Student: The site on this target, a YCII-related domain-containing protein from Burkholderiales, features a tryptophan in a helix, right beside a lysine. The binder is a nanobody, and both chains are numbered sequentially.

Target: MEFVLAFQQPPNVYETYADLLKGQQVSLAWKQYMGALAAAGVMRAGRQLDPRNASTVRVRDGQRQGQDGPSPDAHALFGGFVVINVETQAEALHWAELNPNSSAGYTEVIPVLTIIHA

Starting binder: EVQLVESGGGLVQPGGSLRLSCAASGFTSSIRTRAWFRQAPGKEREFVAESKSADNIKYGASVVGRFTMSRDDSKNTVYLQMNSLRAEDTAVYYCAAGRWRGLFDFYIYWGQGTLVTVSS

In silico complex, binder last:
């Protein structure tokens, strides 16, 4: 079964990364986490994202409306994701608990729909 | 896709030296960060070294001062020069790659590993 782990971060996460000691601790935690995913053979894909440089677009009455920044309805910054392949949802939730993002922000665990052509 | 292939592993005596190589192939324009990890039997996979550029290289505490990472971007290859080897350096060594300038250290591409055995 495939799951997306979506890393939703508080806006102040960039202050943590900029702090010399806290930033180094967070960096090491991510290295260890990525190493653990690779060792378990469960990681299929992932990307780090730059939500501070995002743009938001919608169309209303045939008119494009856009703004710089993430969606105004967002409570967190979408900082990245991984796609994991595990046997159960309980395993996916376990990987989300181990994720360094879950202590300061939250990690959404989203099952991937099986797309069969037609 | 990106493929990473490690080479240069083998048997070496304590105090000896060994140089590992990791060649990248495929759509390598999307990777900038290169890293080395290792895993001894029964242990967690451990960070060894990371290069975000020729001038931005970091080492794990257990290897700092003994290992040197370098890169040859013209060959899409990174190297790990391992000196003053010890029995506890015995592990399978993996190279990894990720995107440059991320806030997280994402390593989405991994090699299959090369075995280093340090034994008298």
């Amino acid at each position: 079964m495939e799951f997306v782990l979506a890393f939703q971060q508080p806006p102040n996460v960039y202050e943590t990364y900029a702090d010399l000691l806290k930033g180094q601790q967070v960096s090491l935690a991510w290295k260890q986490y990525m190493g653990a995913l690779a060792a378990a053979g469960v990681m299929r894909a992932g990307r780090q994202l730059d939500p501070r440089n995002a743009s938001t677009v919608r169309v209303r009455d045939g008119q494009r409306q856009g703004q710089d920044g993430p969606s105004p309805d967002a409570h967190a910054l979408f900082g990245g994701f991984v796609v994991i392949n595990v046997e159960t949802q309980a395993e996916a939730l376990h990987w989300a608990e181990l994720n360094p993002n879950s202590s300061a922000g939250y990690t959404e665990v989203i099952p991937v729909l099986t797309i069969i052509h037609a | 896709e990106v493929q990473l292939v490690e080479s240069g592993g083998g048997l070496v005596q304590p105090g000896g030296s060994l140089r590992l190589s990791c060649a990248a192939s495929g759509f390598t324009s999307s990777i900038r960060t290169r890293a080395w990890f290792r895993q001894a039997p029964g242990k967690e996979r451990e960070f060894v070294a990371e290069s975000k550029s020729a001038d931005n290289i970091k080492y794990g505490a257990s290897v700092v001062g003994r290992f040197t990472m370098s890169r040859d971007d013209s060959k899409n290859t990174v190297y790990l020069q391992m000196n003053s080897l010890r029995a506890e350096d015995t592990a399978v060594y993996y190279c990894a790659a990720g995107r440059w300038r991320g806030l997280f250290d994402f390593y989405i591409y991994w090699g299959q590993g090369t075995l280093v055995t340090v034994s008298s």

How do they meet?

Tutor: The binder's CDR3 loop lies against the target's Trp30, Lys31 and the strand carrying Arg47 and Gln48, while its framework covers Gly35 and Ala38. The structures and binding effects we discuss are inferred by computation, not observed.

Student: Substitutions are always in the binder, and their contact partners in the target. What about Gly102→Tyr with Phe104→Trp? The glycine grazes Gln48; the phenylalanine touches Gln9, Tyr17, Trp30 and Gln48.

Tutor: That variant is predicted to bind far worse, with no reliable placement on the target. Two larger side chains may crowd the loop.

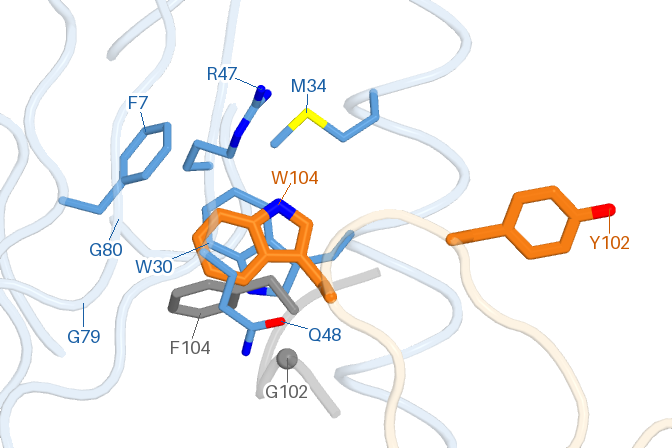
Phe104→Trp and Gly102→Tyr near Trp30 and Gln48, with old side chains gray, new ones orange and target residues blue. Dashes in these pictures mark polar contacts in a single prediction; the text counts only contacts that most of the models share.

Student: And Arg99→Pro with Phe106→Leu? Arg99 lies against the similarly charged Arg47, while Phe106 contacts Phe7, Trp30, Met34, Arg47, Gln48 and Val82.

Tutor: They are predicted to be very damaging, leaving the binding position uncertain. Proline may distort the loop, or leucine may underfill the largely hydrophobic pocket.

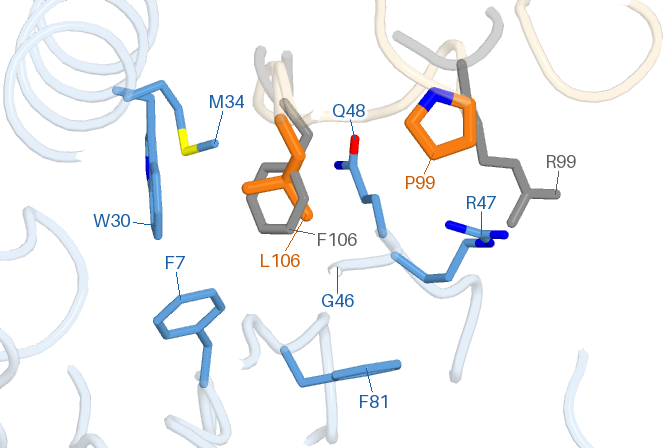
Phe106→Leu and Arg99→Pro with Phe7, Trp30, Met34 and Arg47.

Student: Leu103 rests against Tyr14 and Tyr17. Asp105 hydrogen-bonds to Ser27 and forms a salt bridge with Lys31. What do Leu103→Val and Asp105→Gly do?

Tutor: They are predicted to impair binding severely, and no dependable arrangement emerges. Glycine cannot make those side-chain bonds, though the shorter valine could also contribute.

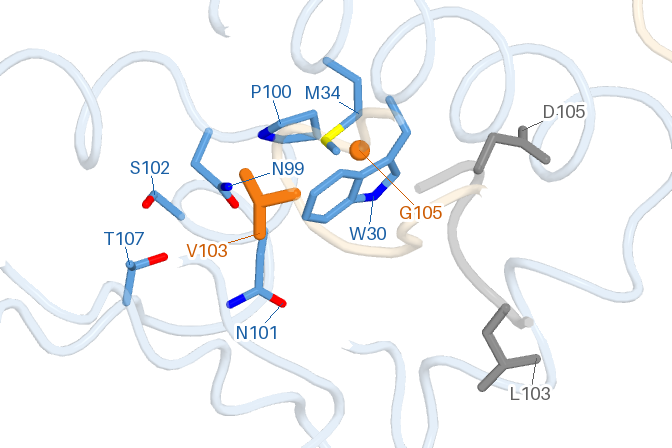
Leu103→Val and Asp105→Gly, overlaid on the earlier pose, with the target's Trp30, Met34 and Pro100.

Student: How about Gly102→Phe and Tyr109→Arg, whose original residues only brush Gln48 and Arg47, respectively?

Tutor: This is a much poorer predicted binder, with no trustworthy pose. Perhaps the loop needs glycine's flexibility, or Arg47 repels the added positive charge.

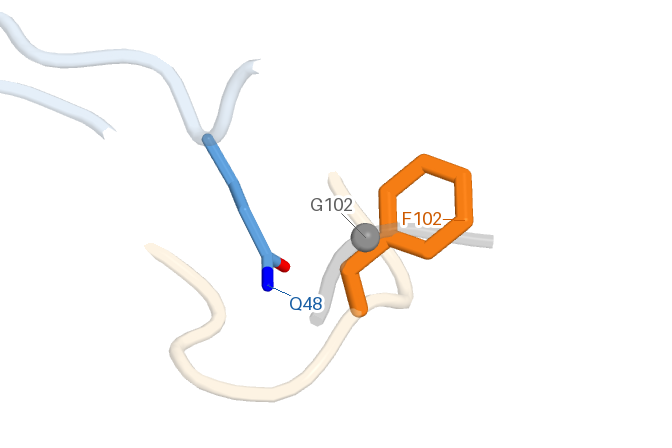
Gly102→Phe beside Gln48.

Student: Suppose we take Leu103→Ile, at the two tyrosines, with Phe106→Ile, in the pocket by Trp30.

Tutor: The variant is predicted to bind worse, and its placement is unclear. Isoleucine may be a poor stand-in for the broad ring at 106, but the substitutions cannot be separated.

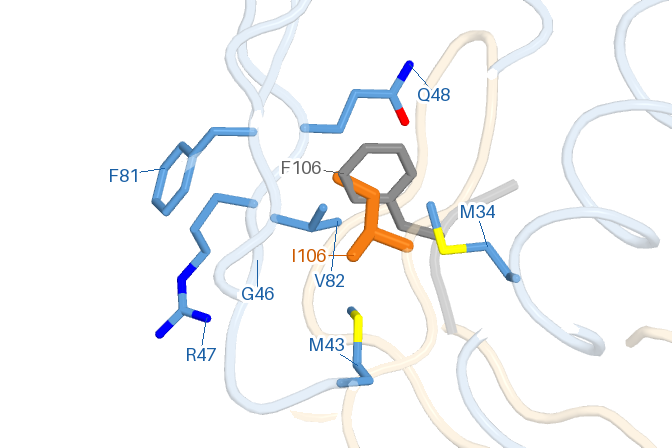
Phe106→Ile with Met34, Arg47, Phe81 and Val82.

Student: What of Phe104→Met and Tyr109→Phe? The old side chains lie against Trp30 and its neighbours, and lightly against Arg47, respectively.

Tutor: The modelled interface deteriorates. Met104 touches Trp30, Gln48 and Gly79 and keeps the backbone hydrogen bond to Gln48, but misses Gln9 and Tyr17. Phe109 has no consistent partner, and contacts elsewhere with Met34 and Ala38 thin out. Either substitution could be responsible.

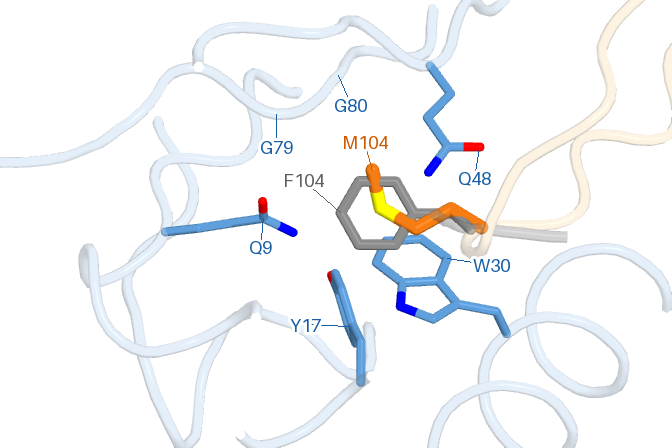
Phe104→Met with Gln9, Tyr17, Trp30, Gln48 and Gly79.

Student: Glu50, in CDR2, forms a salt bridge with Lys31, and Tyr107 lies against Lys31 and Met34. What happens with Glu50→Ser and Tyr107→Trp?

Tutor: They are predicted to impair binding greatly, and the model cannot place the binder with confidence. Serine removes a countercharge for the lysine, and tryptophan may be too bulky.

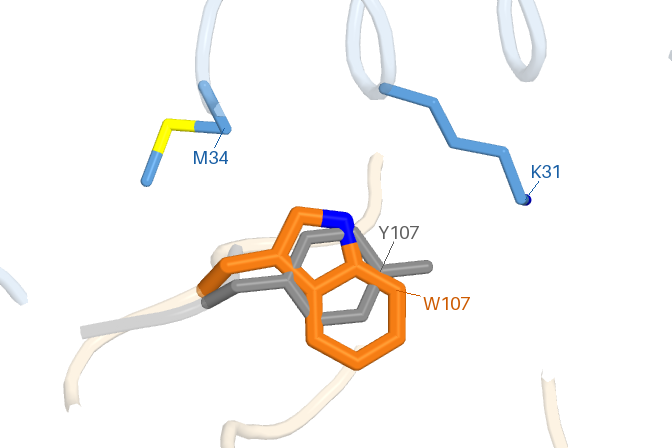
Tyr107→Trp, overlaid on the earlier pose, with Lys31 and Met34.

Student: And Arg99→Gln with Phe104→Tyr? Arg99 faces Arg47, and Phe104 sits among Gln9, Tyr17, Trp30 and Gln48.

Tutor: This is a better predicted binder and becomes the best design so far, so both substitutions carry forward. Gln99 touches Arg47 and hydrogen-bonds to the backbone of Gln48. Tyr104 gives up Gln9 and Tyr17 but bonds to the backbone of Gly79. Relieving charge repulsion and adding hydrogen bonds both plausibly help.

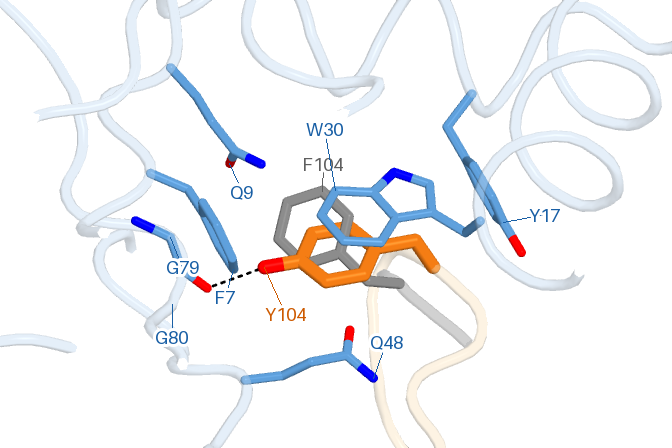
Phe104→Tyr with Tyr17, Trp30, Gln48 and Gly79.

Student: On that design, what about Glu50→Tyr, at the Lys31 salt bridge, with Phe106→Met, in the Trp30 pocket?

Tutor: They are predicted to be highly damaging, with no credible pose. Tyrosine lacks the negative charge, and flexible methionine may fill the pocket less well than a flat ring.

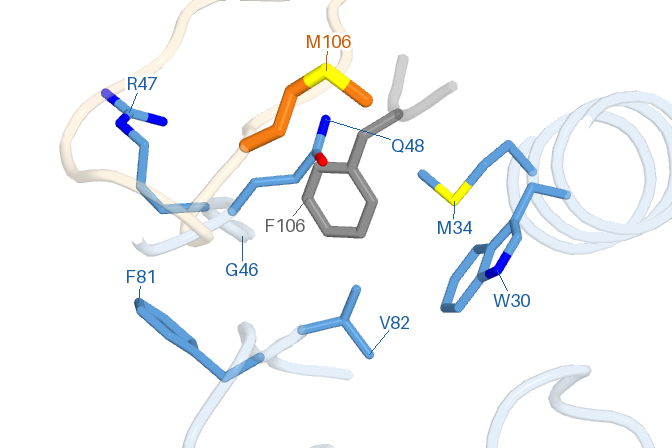
Phe106→Met, overlaid on the earlier pose, with Trp30, Met34 and Val82.

Student: Then Tyr104→Glu and Phe106→Ser, replacing two rings that touch Trp30 and Gln48?

Tutor: The variant is predicted to bind much worse, and where it sits is unresolved. A charged side chain and a small polar one probably cover this hydrophobic surface poorly.

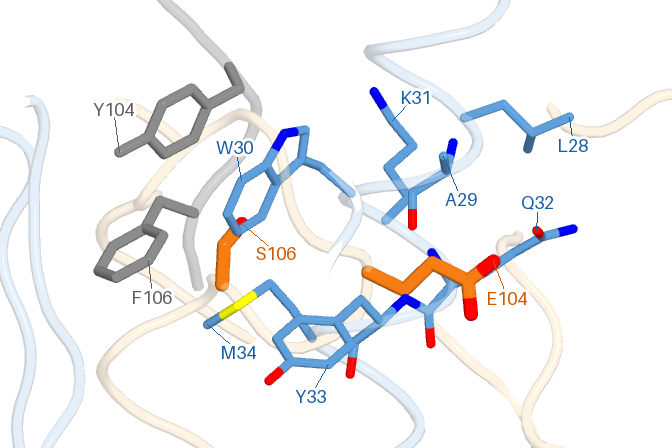
Phe106→Ser and Tyr104→Glu, overlaid on the earlier pose, with Trp30, Lys31 and Met34.

Student: Leu103 now touches Val13 as well as both tyrosines, and Tyr104 bonds to Gly79. How do Leu103→Ile and Tyr104→Met fare?

Tutor: They are predicted to be advantageous, and both join the best design so far. Ile103 keeps leucine's partners, Met104 trades the Gly79 bond for packing, and the binder's Tyr107 gains a hydrogen bond to Lys31. A subtly better loop fit may explain it. Both residues appeared in poorer predicted binders earlier, so the accompanying substitutions seem to matter.

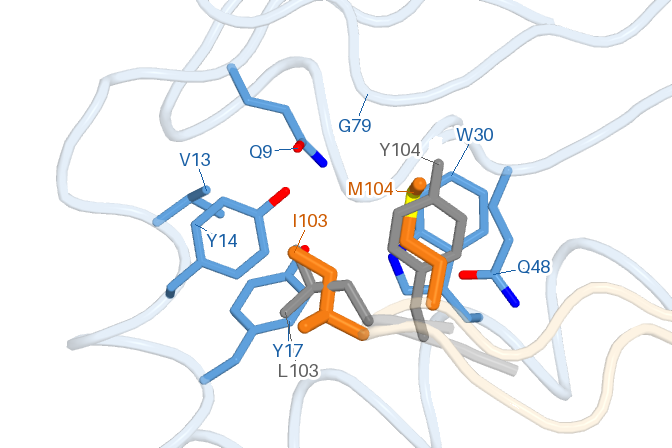
Tyr104→Met and Leu103→Ile with Val13, Tyr14, Tyr17, Trp30 and Gly79.

Student: What about Arg101→Gln and Tyr107→Phe? Arg101 makes a backbone hydrogen bond to Gln48, and Tyr107 has that Lys31 bond.

Tutor: The modelled interface deteriorates, so neither is kept. Phe107 loses Lys31 and only skims Met34. Gln101 bonds to the backbone of Gln48, while the binder's Gln99 swaps that bond for one to Arg47. The missing tyrosine hydroxyl may be part of the cost.

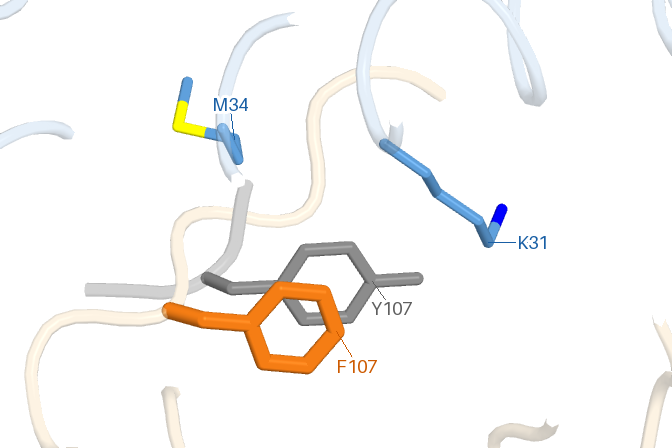
Tyr107→Phe with Lys31 and Met34.

Student: And Gln99→Thr with Tyr107→Gln, where the old residues hold Arg47 and Gln48, and Lys31 and Met34?

Tutor: That gives a far poorer predicted binder. It adopts a different pose, and neither new residue keeps a stable contact. Threonine may be too short, and glutamine lacks the ring's packing surface.

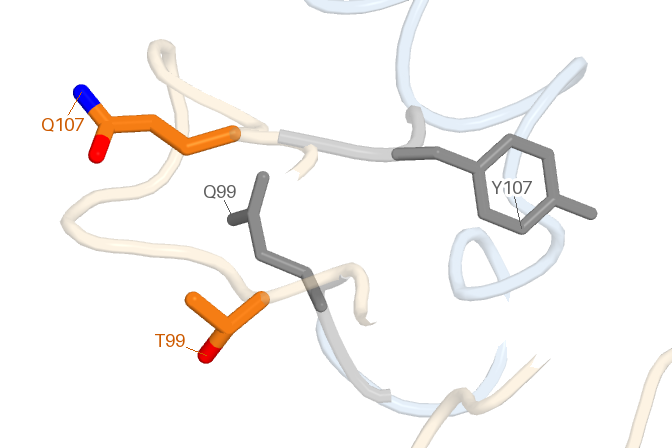
Tyr107→Gln and Gln99→Thr, with the old binder overlaid on the new pose and no target residue close enough to draw.

Student: Glu50→Asp shortens the partner of Lys31, and Phe106→Gln makes the residue in the Trp30 pocket polar. What follows?

Tutor: The pair is predicted to impair binding. The pose shifts, and Asp50 retains the salt bridge, but Gln106 leaves the pocket for Met43 and the backbone of Gly46. The vacated pocket seems the likelier cause.

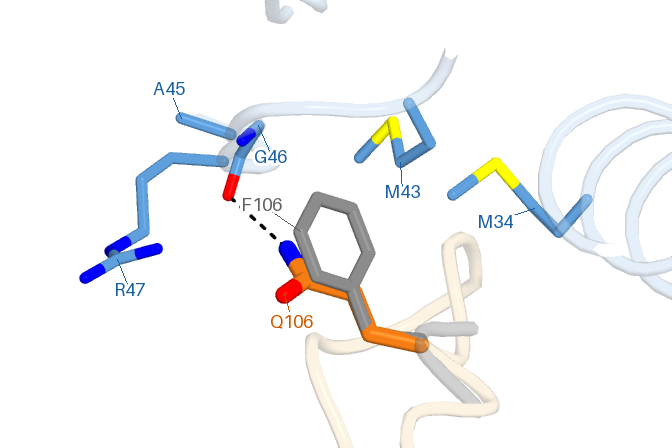
Phe106→Gln, with the old binder overlaid on the new pose, near Met34, Met43 and Gly46.

Student: How about Arg101→Leu, whose backbone bonds to Gln48, with Ile103→Gly, at Val13, Tyr14 and Tyr17?

Tutor: They are predicted to be severely damaging, and no convincing pose remains. Glycine offers no side chain to that hydrophobic patch; leucine's share is unknown.

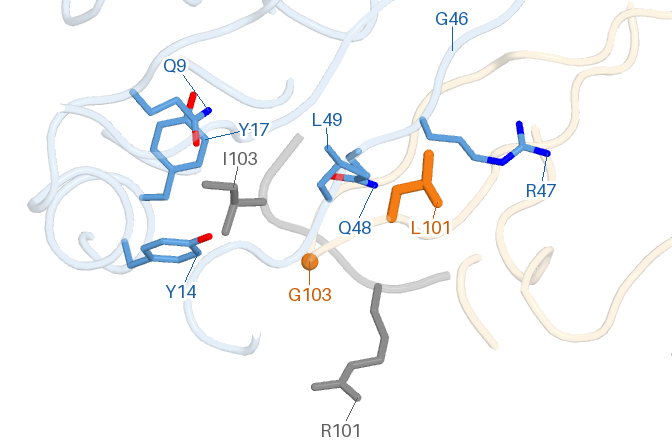
Ile103→Gly and Arg101→Leu, overlaid on the earlier pose, with Tyr14, Tyr17 and Gln48.

Student: Ile108 rests against Gly46, and Tyr107 against Lys31 and Met34. What do Tyr107→Leu and Ile108→Val do?

Tutor: The modelled interface deteriorates sharply. Val108 touches Ala45 and Gly46, but Leu107 makes only glancing contacts, and the binder's Ile103 loses Val13 and Tyr14. Without tyrosine's ring and hydroxyl, the loop may sit less securely.

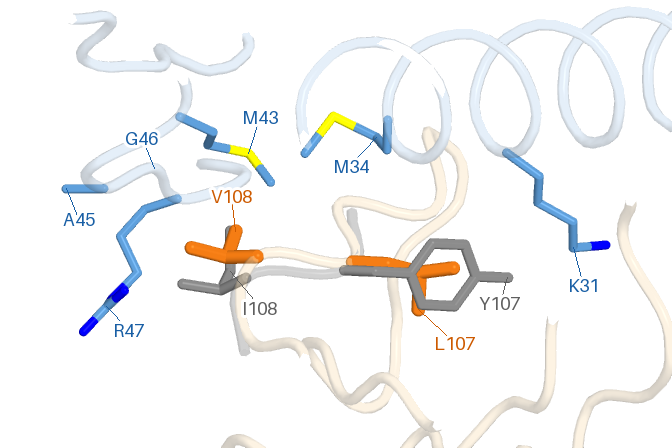
Ile108→Val and Tyr107→Leu with Lys31, Met34, Ala45 and Gly46.

Student: And Ile103→Val with Ile108→His, at the tyrosine patch and Gly46, respectively?

Tutor: This variant is predicted to bind far worse. His108 adds hydrogen bonds to Arg47 and the backbone of Gly46, but Val103 slips from Val13 and Tyr14 toward Val26 and Ser27. The binder's Tyr107 and Tyr109 also lose their bonds to Lys31 and Arg47. The new bonds apparently cannot offset these losses.

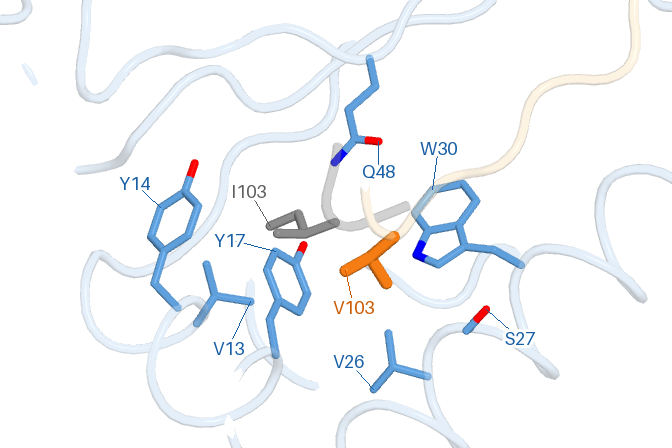
Ile103→Val with Val13, Tyr14, Tyr17, Val26 and Ser27.

Student: Which design comes out best overall?

Tutor: The one carrying Arg99→Gln, Leu103→Ile and Phe104→Met. It is a far better predicted binder than the start, though its modelled interface is only moderately confident.

Final binder: EVQLVESGGGLVQPGGSLRLSCAASGFTSSIRTRAWFRQAPGKEREFVAESKSADNIKYGASVVGRFTMSRDDSKNTVYLQMNSLRAEDTAVYYCAAGQWRGIMDFYIYWGQGTLVTVSS

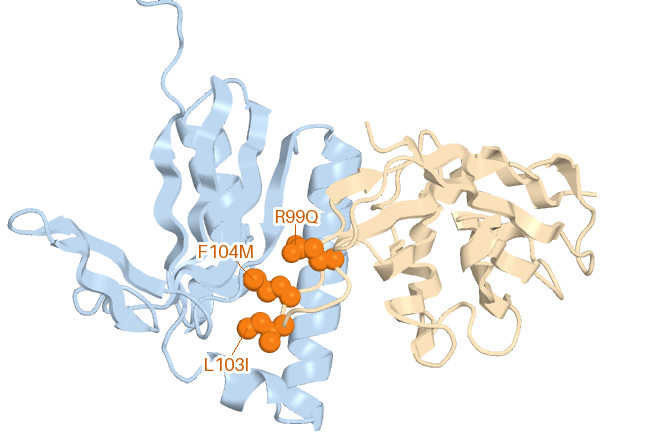
The final complex, with the target pale blue, the binder pale orange and side chains that differ from the start as orange spheres.

Student: So what does this target want from a binder?

Tutor: Every variant carries two substitutions, so individual preferences are inferences. The predictions favor phenylalanine at binder position 106, filling the pocket formed by Phe7, Trp30, Met34 and Val82. They favor isoleucine or leucine at 103 against Val13, Tyr14 and Tyr17, and methionine or tyrosine at 104 beside Trp30, with the loop's backbone bonded to Gln48.

Around the target's Lys31, they favor the binder's acidic Glu50 and Asp105, together with the ring and hydroxyl of Tyr107. Opposite the target's Arg47, they favor neutral glutamine at 99.

The predictions argue against replacing Phe106 or Tyr107, shrinking 103, putting a bulky ring at 102, removing the acids beside Lys31, or placing positive charge opposite Arg47.